The target was thiamine-phosphate synthase from Echinicola.

Target sequence: MTKINSLHYITPNLDHPKDYLDAIQSYCEAGGKWVQLRMKAFPKAVILRTAFGAKEICQRYGCSLIINDHPEIAHKSGADGVHVGKKDKSAKDIRECYGDRLLIGATANTLDDILVAAPVADYIGLGPLRYTSTKKDLSPILGIDGYQKIIPKSKNIFPHLPIIAIGGIIQDDLPALKAARLDGVAISGLLQKSSTPQILIEEIKNTFAYVDHCQ

Starting binder sequence: SRLERLFDLADAVSLGLGDFSDDDIRAMIEGFKEILAAGQPRETARWIEFDIDFYQRVLRQRQ

A model of the two together, with the target as the first chain:
Amino acid sequence: MTKINSLHYITPNLDHPKDYLDAIQSYCEAGGKWVQLRMKAFPKAVILRTAFGAKEICQRYGCSLIINDHPEIAHKSGADGVHVGKKDKSAKDIRECYGDRLLIGATANTLDDILVAAPVADYIGLGPLRYTSTKKDLSPILGIDGYQKIIPKSKNIFPHLPIIAIGGIIQDDLPALKAARLDGVAISGLLQKSSTPQILIEEIKNTFAYVDHCQ
Amino acid sequence: SRLERLFDLADAVSLGLGDFSDDDIRAMIEGFKEILAAGQPRETARWIEFDIDFYQRVLRQRQ
């Protein structure tokens, strides 16, 4: 089972645990294979009960489940891994505590962030591509130029470390992100609002699929 | 309120903050069902229903 893919769906802010489960189920039904449960506004106990439901859905569809911020919830729920930002528990500490039992994703905003995380992370979320009003993030905007400067240096040192674009991704970005050598994208609201999610999922997968001949 | 105490109990059981038997869980579910049957706003009912469904699944998995 491939646990890291070119499309990482991150649940948007929703009002109720059932809405999170419904969003995850819809994503999996549409062909999604890799999802992050992100419930910033809820107590850990509620996140834990939701994560059990999310794991049940993901297992039914063969989808990989990542828990935002809470390695203990990822472990208890049987999720495949955890994703941490720079203000969360450190990726190093999580690797020391859980070994290979959890995939670890780490947010990076700079090459130095990647250098710190890479020894212990299984993938990097690098961003933000642009400002998004759904996060109160103070990190500098990378833009395509930022990716073009950082990605080659990172891949020269860590050629097998997947780097996923984060922060304000829209469909029109896909060709430039592929050209900048990203391994995939994380999306949230874009997929939630799509009237044709199966087509969007297929397009993203095709954009980052390996092609071994000239086109 | 009784509902607040039931939500606190639901949180405590899921976090493992005590020794809770299957009978304790059944009693919690019945308490939620009684409050739901008495009528609740839609948003409150959704929260109650979520915990009922979760703990019914917990009990089924222990059989």

Nothing was measured in a laboratory: every structure and outcome below was a computational prediction.

## Variant 1: L15H

Leu15, in the binder's first helix, rested against target Ala45. Following L15H, predicted binding was sharply reduced, and the starting design remained the parent sequence.

His15 still reached Ala45. Elsewhere, binder Leu17 met target Phe52, while binder Trp47 lost a backbone hydrogen bond to target His16. A polar imidazole may have suited this spot poorly without reaching any new partners.

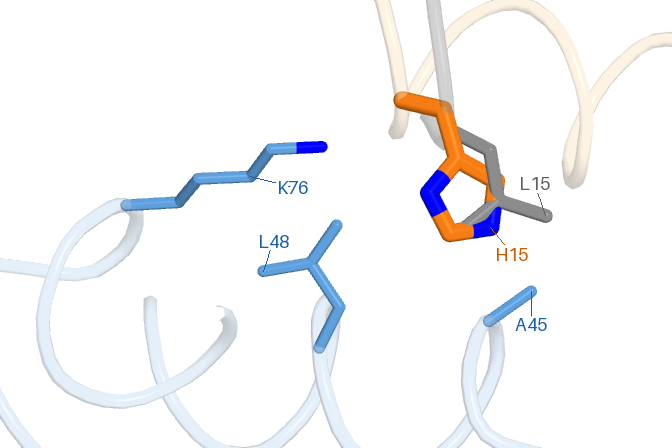
L15H near target Ala45, Leu48 and Lys76, with the old side chain gray, the new one orange and target residues blue. Throughout, dashed lines are the polar contacts of just the one model drawn; some don't hold up in repeat predictions, and the text doesn't count them.

## Variant 2: L15W

The same leucine, with its contact to target Ala45, next became tryptophan. This variant looked like an improvement in the prediction and became the parent sequence.

Trp15 spread across target Lys44, Ala45, Leu48, Glu72, Ile73 and Lys76, with a backbone hydrogen bond to Lys76. The broad indole probably helped by covering surface beyond the reach of leucine or histidine.

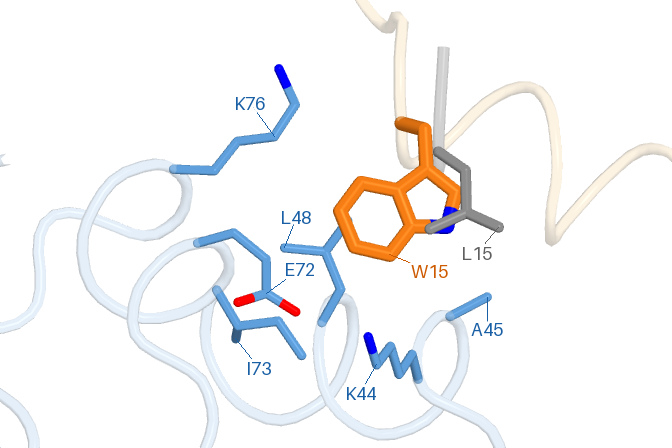
L15W with target Lys44, Ala45, Leu48, Glu72, Ile73 and Lys76.

## Variant 3: S14M

Binder Ser14, also in the first helix, lay against target Arg49 and hydrogen-bonded to it. S14M yielded a binder predicted to grip far less firmly than the parent sequence, and it was dropped.

Met14 touched target Leu48, Arg49 and Phe52, but the hydrogen bonds to Arg49 from binder positions 14 and 10 disappeared. The longer side chain may have crowded the arginine.

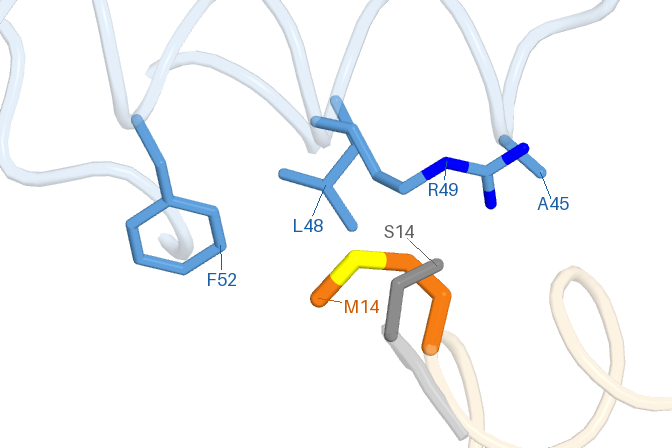
S14M beside target Ala45, Leu48, Arg49 and Phe52.

## Variant 4: F50L

Phe50, in the binder's third helix, sat against target His16, Pro17 and Arg49. With F50L installed, the binder was predicted to be greatly inferior, so phenylalanine stayed.

The variant could not be placed reliably on the target. Leucine presumably lacked the broad, flat surface this site favored.

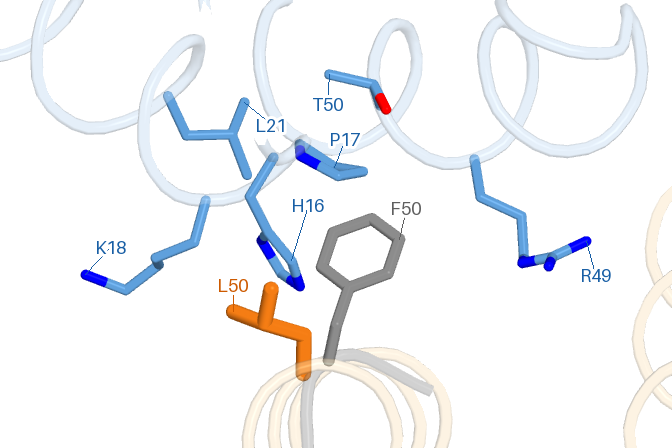
F50L laid onto the parent pose, with target His16, Pro17, Lys18, Leu21, Arg49 and Thr50.

## Variant 5: R57L

Binder Arg57, in the third helix, formed a salt bridge with target Glu56 but lay near the like charge of target Arg60. It seemed that R57L left predicted affinity higher, and the substitution was kept.

Leu57 nestled against target Phe52 and Glu56. Nonpolar contact, perhaps with less charge repulsion, apparently outweighed the lost salt bridge, although hydrogen bonds also shifted elsewhere.

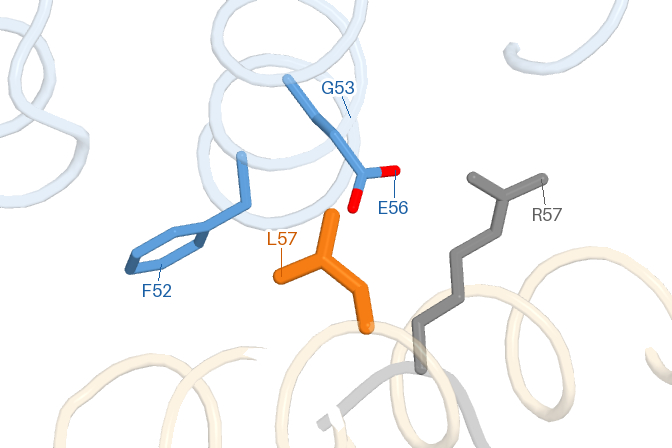
R57L near target Phe52, Gly53 and Glu56.

## Variant 6: W15N

Binder Trp15 now covered target Lys44, Ala45, Leu48, Glu72 and Lys76. Following W15N, computed binding was reduced, and tryptophan was retained.

Asn15 only grazed target Ala45, Leu48 and Lys76, supporting the inference that this position rewarded a large, mostly nonpolar surface.

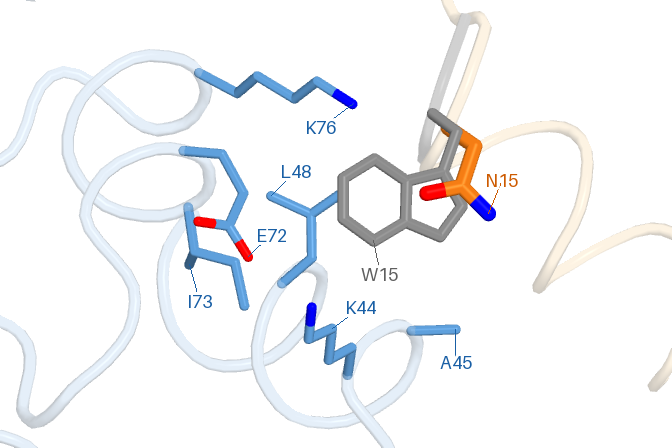
W15N with target Lys44, Ala45, Leu48, Glu72, Ile73 and Lys76.

## Variant 7: D51N

Asp51, in the binder's third helix, made a salt bridge with target Arg49. D51N looked like a wash in the prediction, and the parent sequence stood.

Asn51 hydrogen-bonded to the same arginine, as did binder Ser14. These neutral interactions may have compensated for the missing charge.

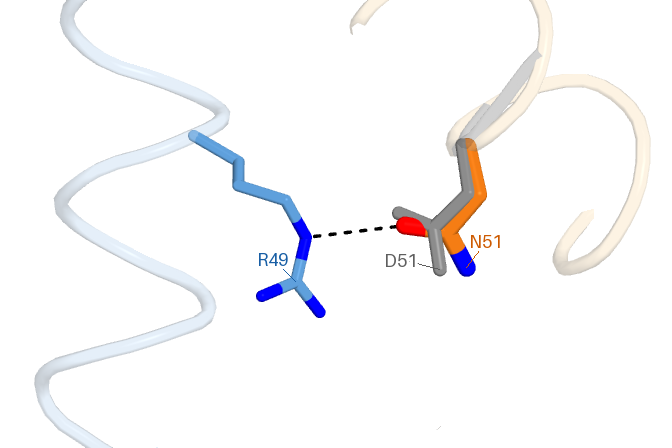
D51N beside target Arg49.

## Variant 8: S14Q

Binder Ser14 was by now tucked against target Leu48 and Arg49. S14Q yielded a binder expected to hold the target much less firmly, and it was discarded.

Gln14 touched both residues and target Ala45, hydrogen-bonding to Arg49 and the Ala45 backbone. However, binder Ala10 and Asp11 lost packing contacts, and binder Asp53 lost its salt bridge to target Lys18. As with methionine, added bulk seemed to disturb the surrounding fit.

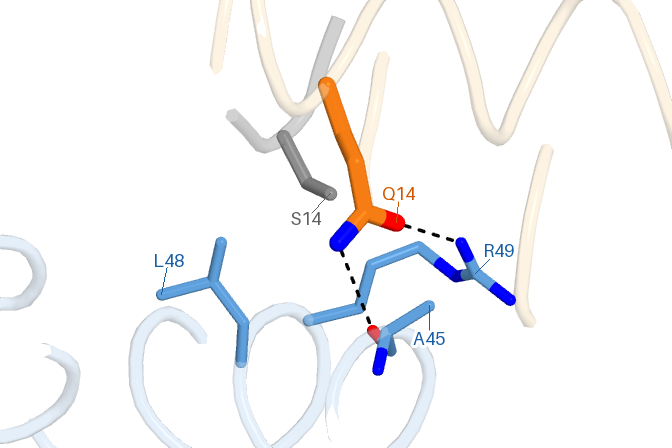
S14Q with target Ala45, Leu48 and Arg49.

## Variant 9: S14I

Branched, nonpolar isoleucine then replaced the same serine beside target Leu48 and Arg49. With S14I installed, the modelled binder was far inferior, so serine stayed.

Ile14 reached target Ala45, Leu48, Arg49 and Phe52, but binder Ala10, Asp53 and Leu57 lost contacts. Polar and nonpolar replacements had now fared alike, pointing to size as the likely problem.

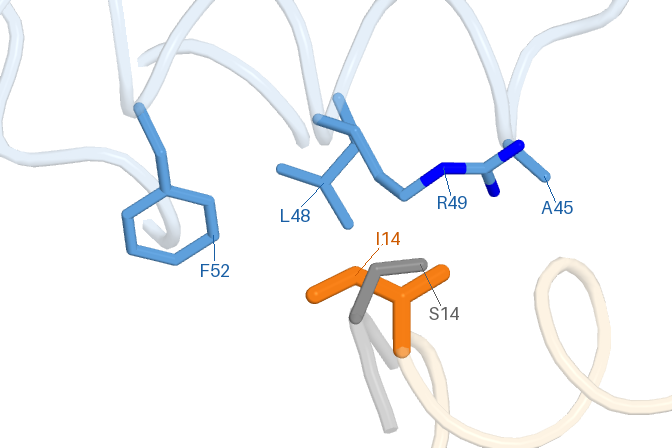
S14I among target Ala45, Leu48, Arg49 and Phe52.

## Variant 10: L57D

Binder Leu57 leaned on target Phe52 and Glu56. L57D appeared to leave predicted affinity far lower and was not adopted.

No dependable bound structure emerged. Aspartate plausibly both removed nonpolar contact and brought a negative charge close to the target's glutamate.

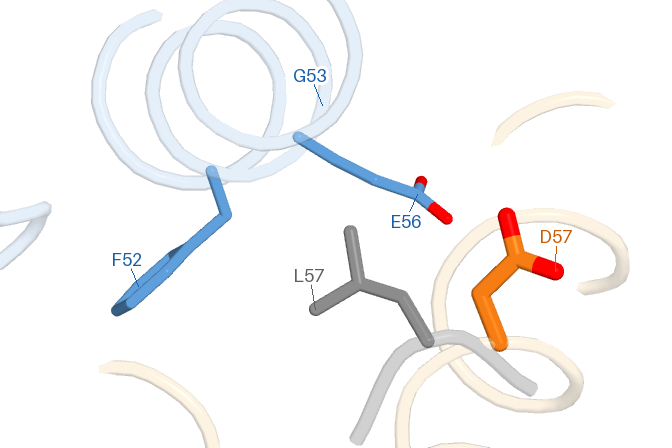
L57D near target Phe52, Gly53 and Glu56.

## Variant 11: F50V

In the parent sequence, binder Phe50 contacted target Pro17, Lys18, Leu21, Arg49 and Thr50. Following F50V, predicted binding fell steeply, and the variant was set aside.

As with leucine, the binder's placement became uncertain. Neither smaller aliphatic side chain seemed able to stand in for the aromatic ring.

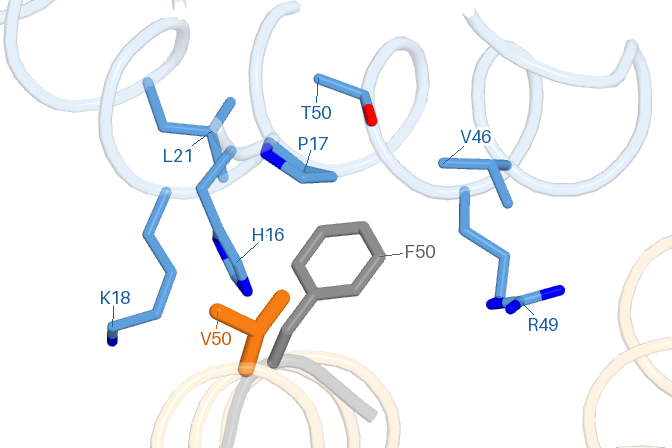
F50V laid onto the parent pose, with target His16, Pro17, Lys18, Leu21, Val46, Arg49 and Thr50.

## Variant 12: G16N

Gly16, in the loop after the binder's first helix, had no consistent contact with the target. G16N looked like a step forward in the prediction and joined the parent sequence.

Asn16 found no lasting partner either, although neighboring Trp15 regained its backbone hydrogen bond to target Lys76. Direct contacts did not explain the gain; replacing flexible glycine may have steadied the loop.

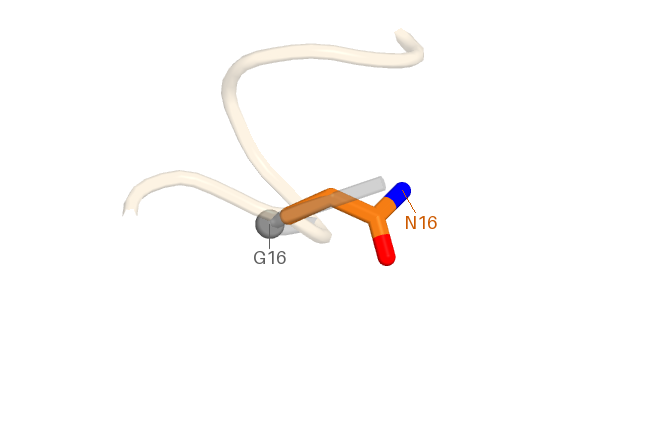
G16N, with no target residue close enough to be drawn.

## Variant 13: A10L

Ala10, in the binder's first helix, touched target Arg49 and made a backbone hydrogen bond to it. A10L yielded a binder with a weaker predicted grip, so alanine was kept.

Leu10 still touched the arginine but lost that hydrogen bond, and binder Arg60 lost its salt bridge to target Glu56. A small side chain probably allowed the backbone a closer approach.

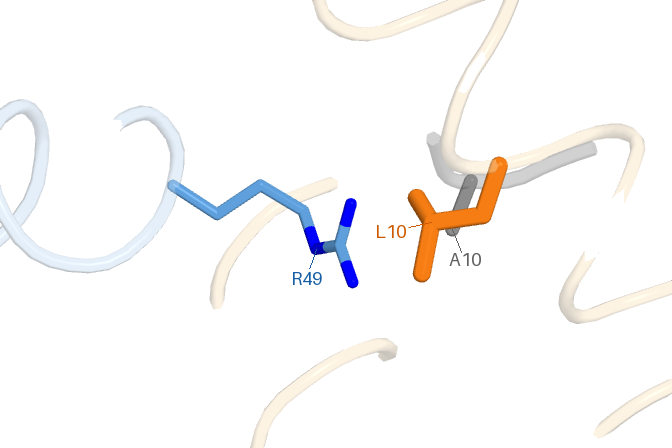
A10L beside target Arg49.

## Variant 14: L57R

This substitution returned binder Leu57, which lay against target Phe52 and Glu56, to its original identity. With L57R installed, the binder was computed to be inferior, and leucine remained.

Arg57 recovered the Glu56 salt bridge but gave up Phe52. The reversal agreed with the earlier result, suggesting that covering the ring was worth more here than pairing charges.

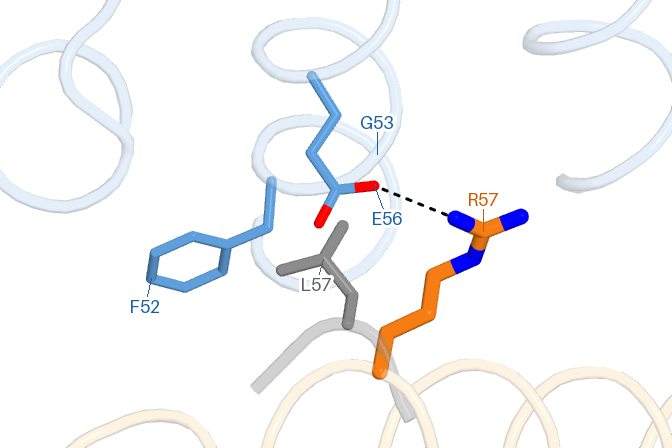
L57R near target Phe52, Gly53 and Glu56.

## Variant 15: R60K

Binder Arg60, late in the third helix, formed a salt bridge with target Glu56. R60K seemed to leave predicted affinity about where it was and was not carried forward.

Lys60 only brushed the glutamate, which suggested that this salt bridge contributed little.

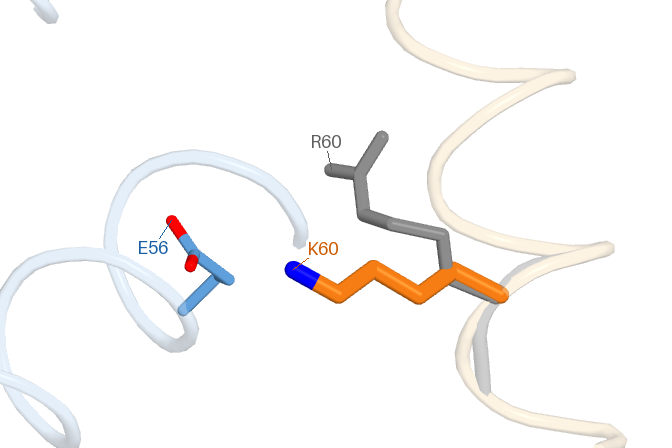
R60K beside target Glu56.

## Variant 16: D51A

Binder Asp51 was still paired with target Arg49. Following D51A, predicted binding was greatly reduced, and aspartate was retained.

The complex could not be modelled with confidence. Since asparagine had been tolerated, the likely requirement was a side chain able to hydrogen-bond to the arginine, charged or not.

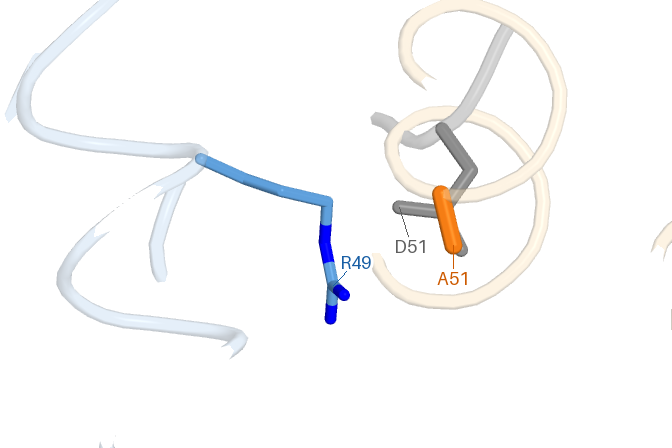
D51A beside target Arg49.

## The final design

The best design carried L15W, G16N and R57L. It was predicted to bind far better than the start, with a confidently modelled interface.

Final binder sequence: SRLERLFDLADAVSWNLGDFSDDDIRAMIEGFKEILAAGQPRETARWIEFDIDFYQLVLRQRQ

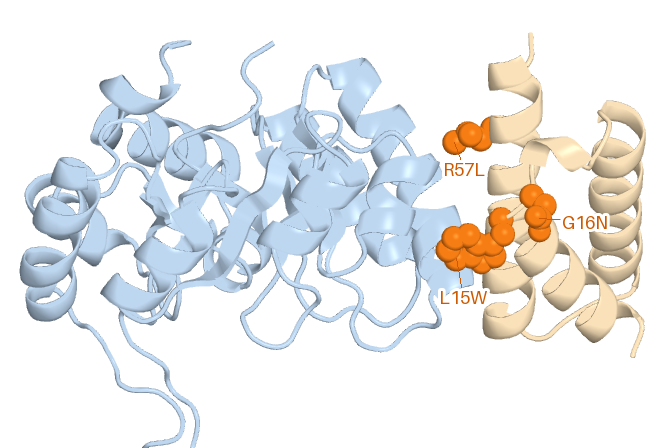
The whole final complex, with the target pale blue, the binder pale orange and the side chains that differ from the start as orange spheres.

## What the predictions favored

The predictions favored a close fit around target Arg49. That meant small residues at binder positions 10 and 14 and a hydrogen-bond acceptor, aspartate or asparagine, at 51. Binder Asp11 and Phe54 also engaged this arginine, and binder Trp47 covered target His16, Pro17, Phe42 and Val46, but these positions went untested.

Around that center, nonpolar surface was preferred: binder Trp15 across the patch around target Ala45 and Lys76, binder Phe50 between target Pro17 and Arg49, and binder Leu57 against target Phe52. In the binder's loop, asparagine outperformed glycine at 16, while binder position 60 accepted arginine or lysine.

The predictions disfavored added bulk at binder positions 10 and 14, even when it made new contacts. They also argued against smaller polar residues at 15, smaller aliphatic ones at 50, alanine at 51, and a charge at 57, especially a negative one.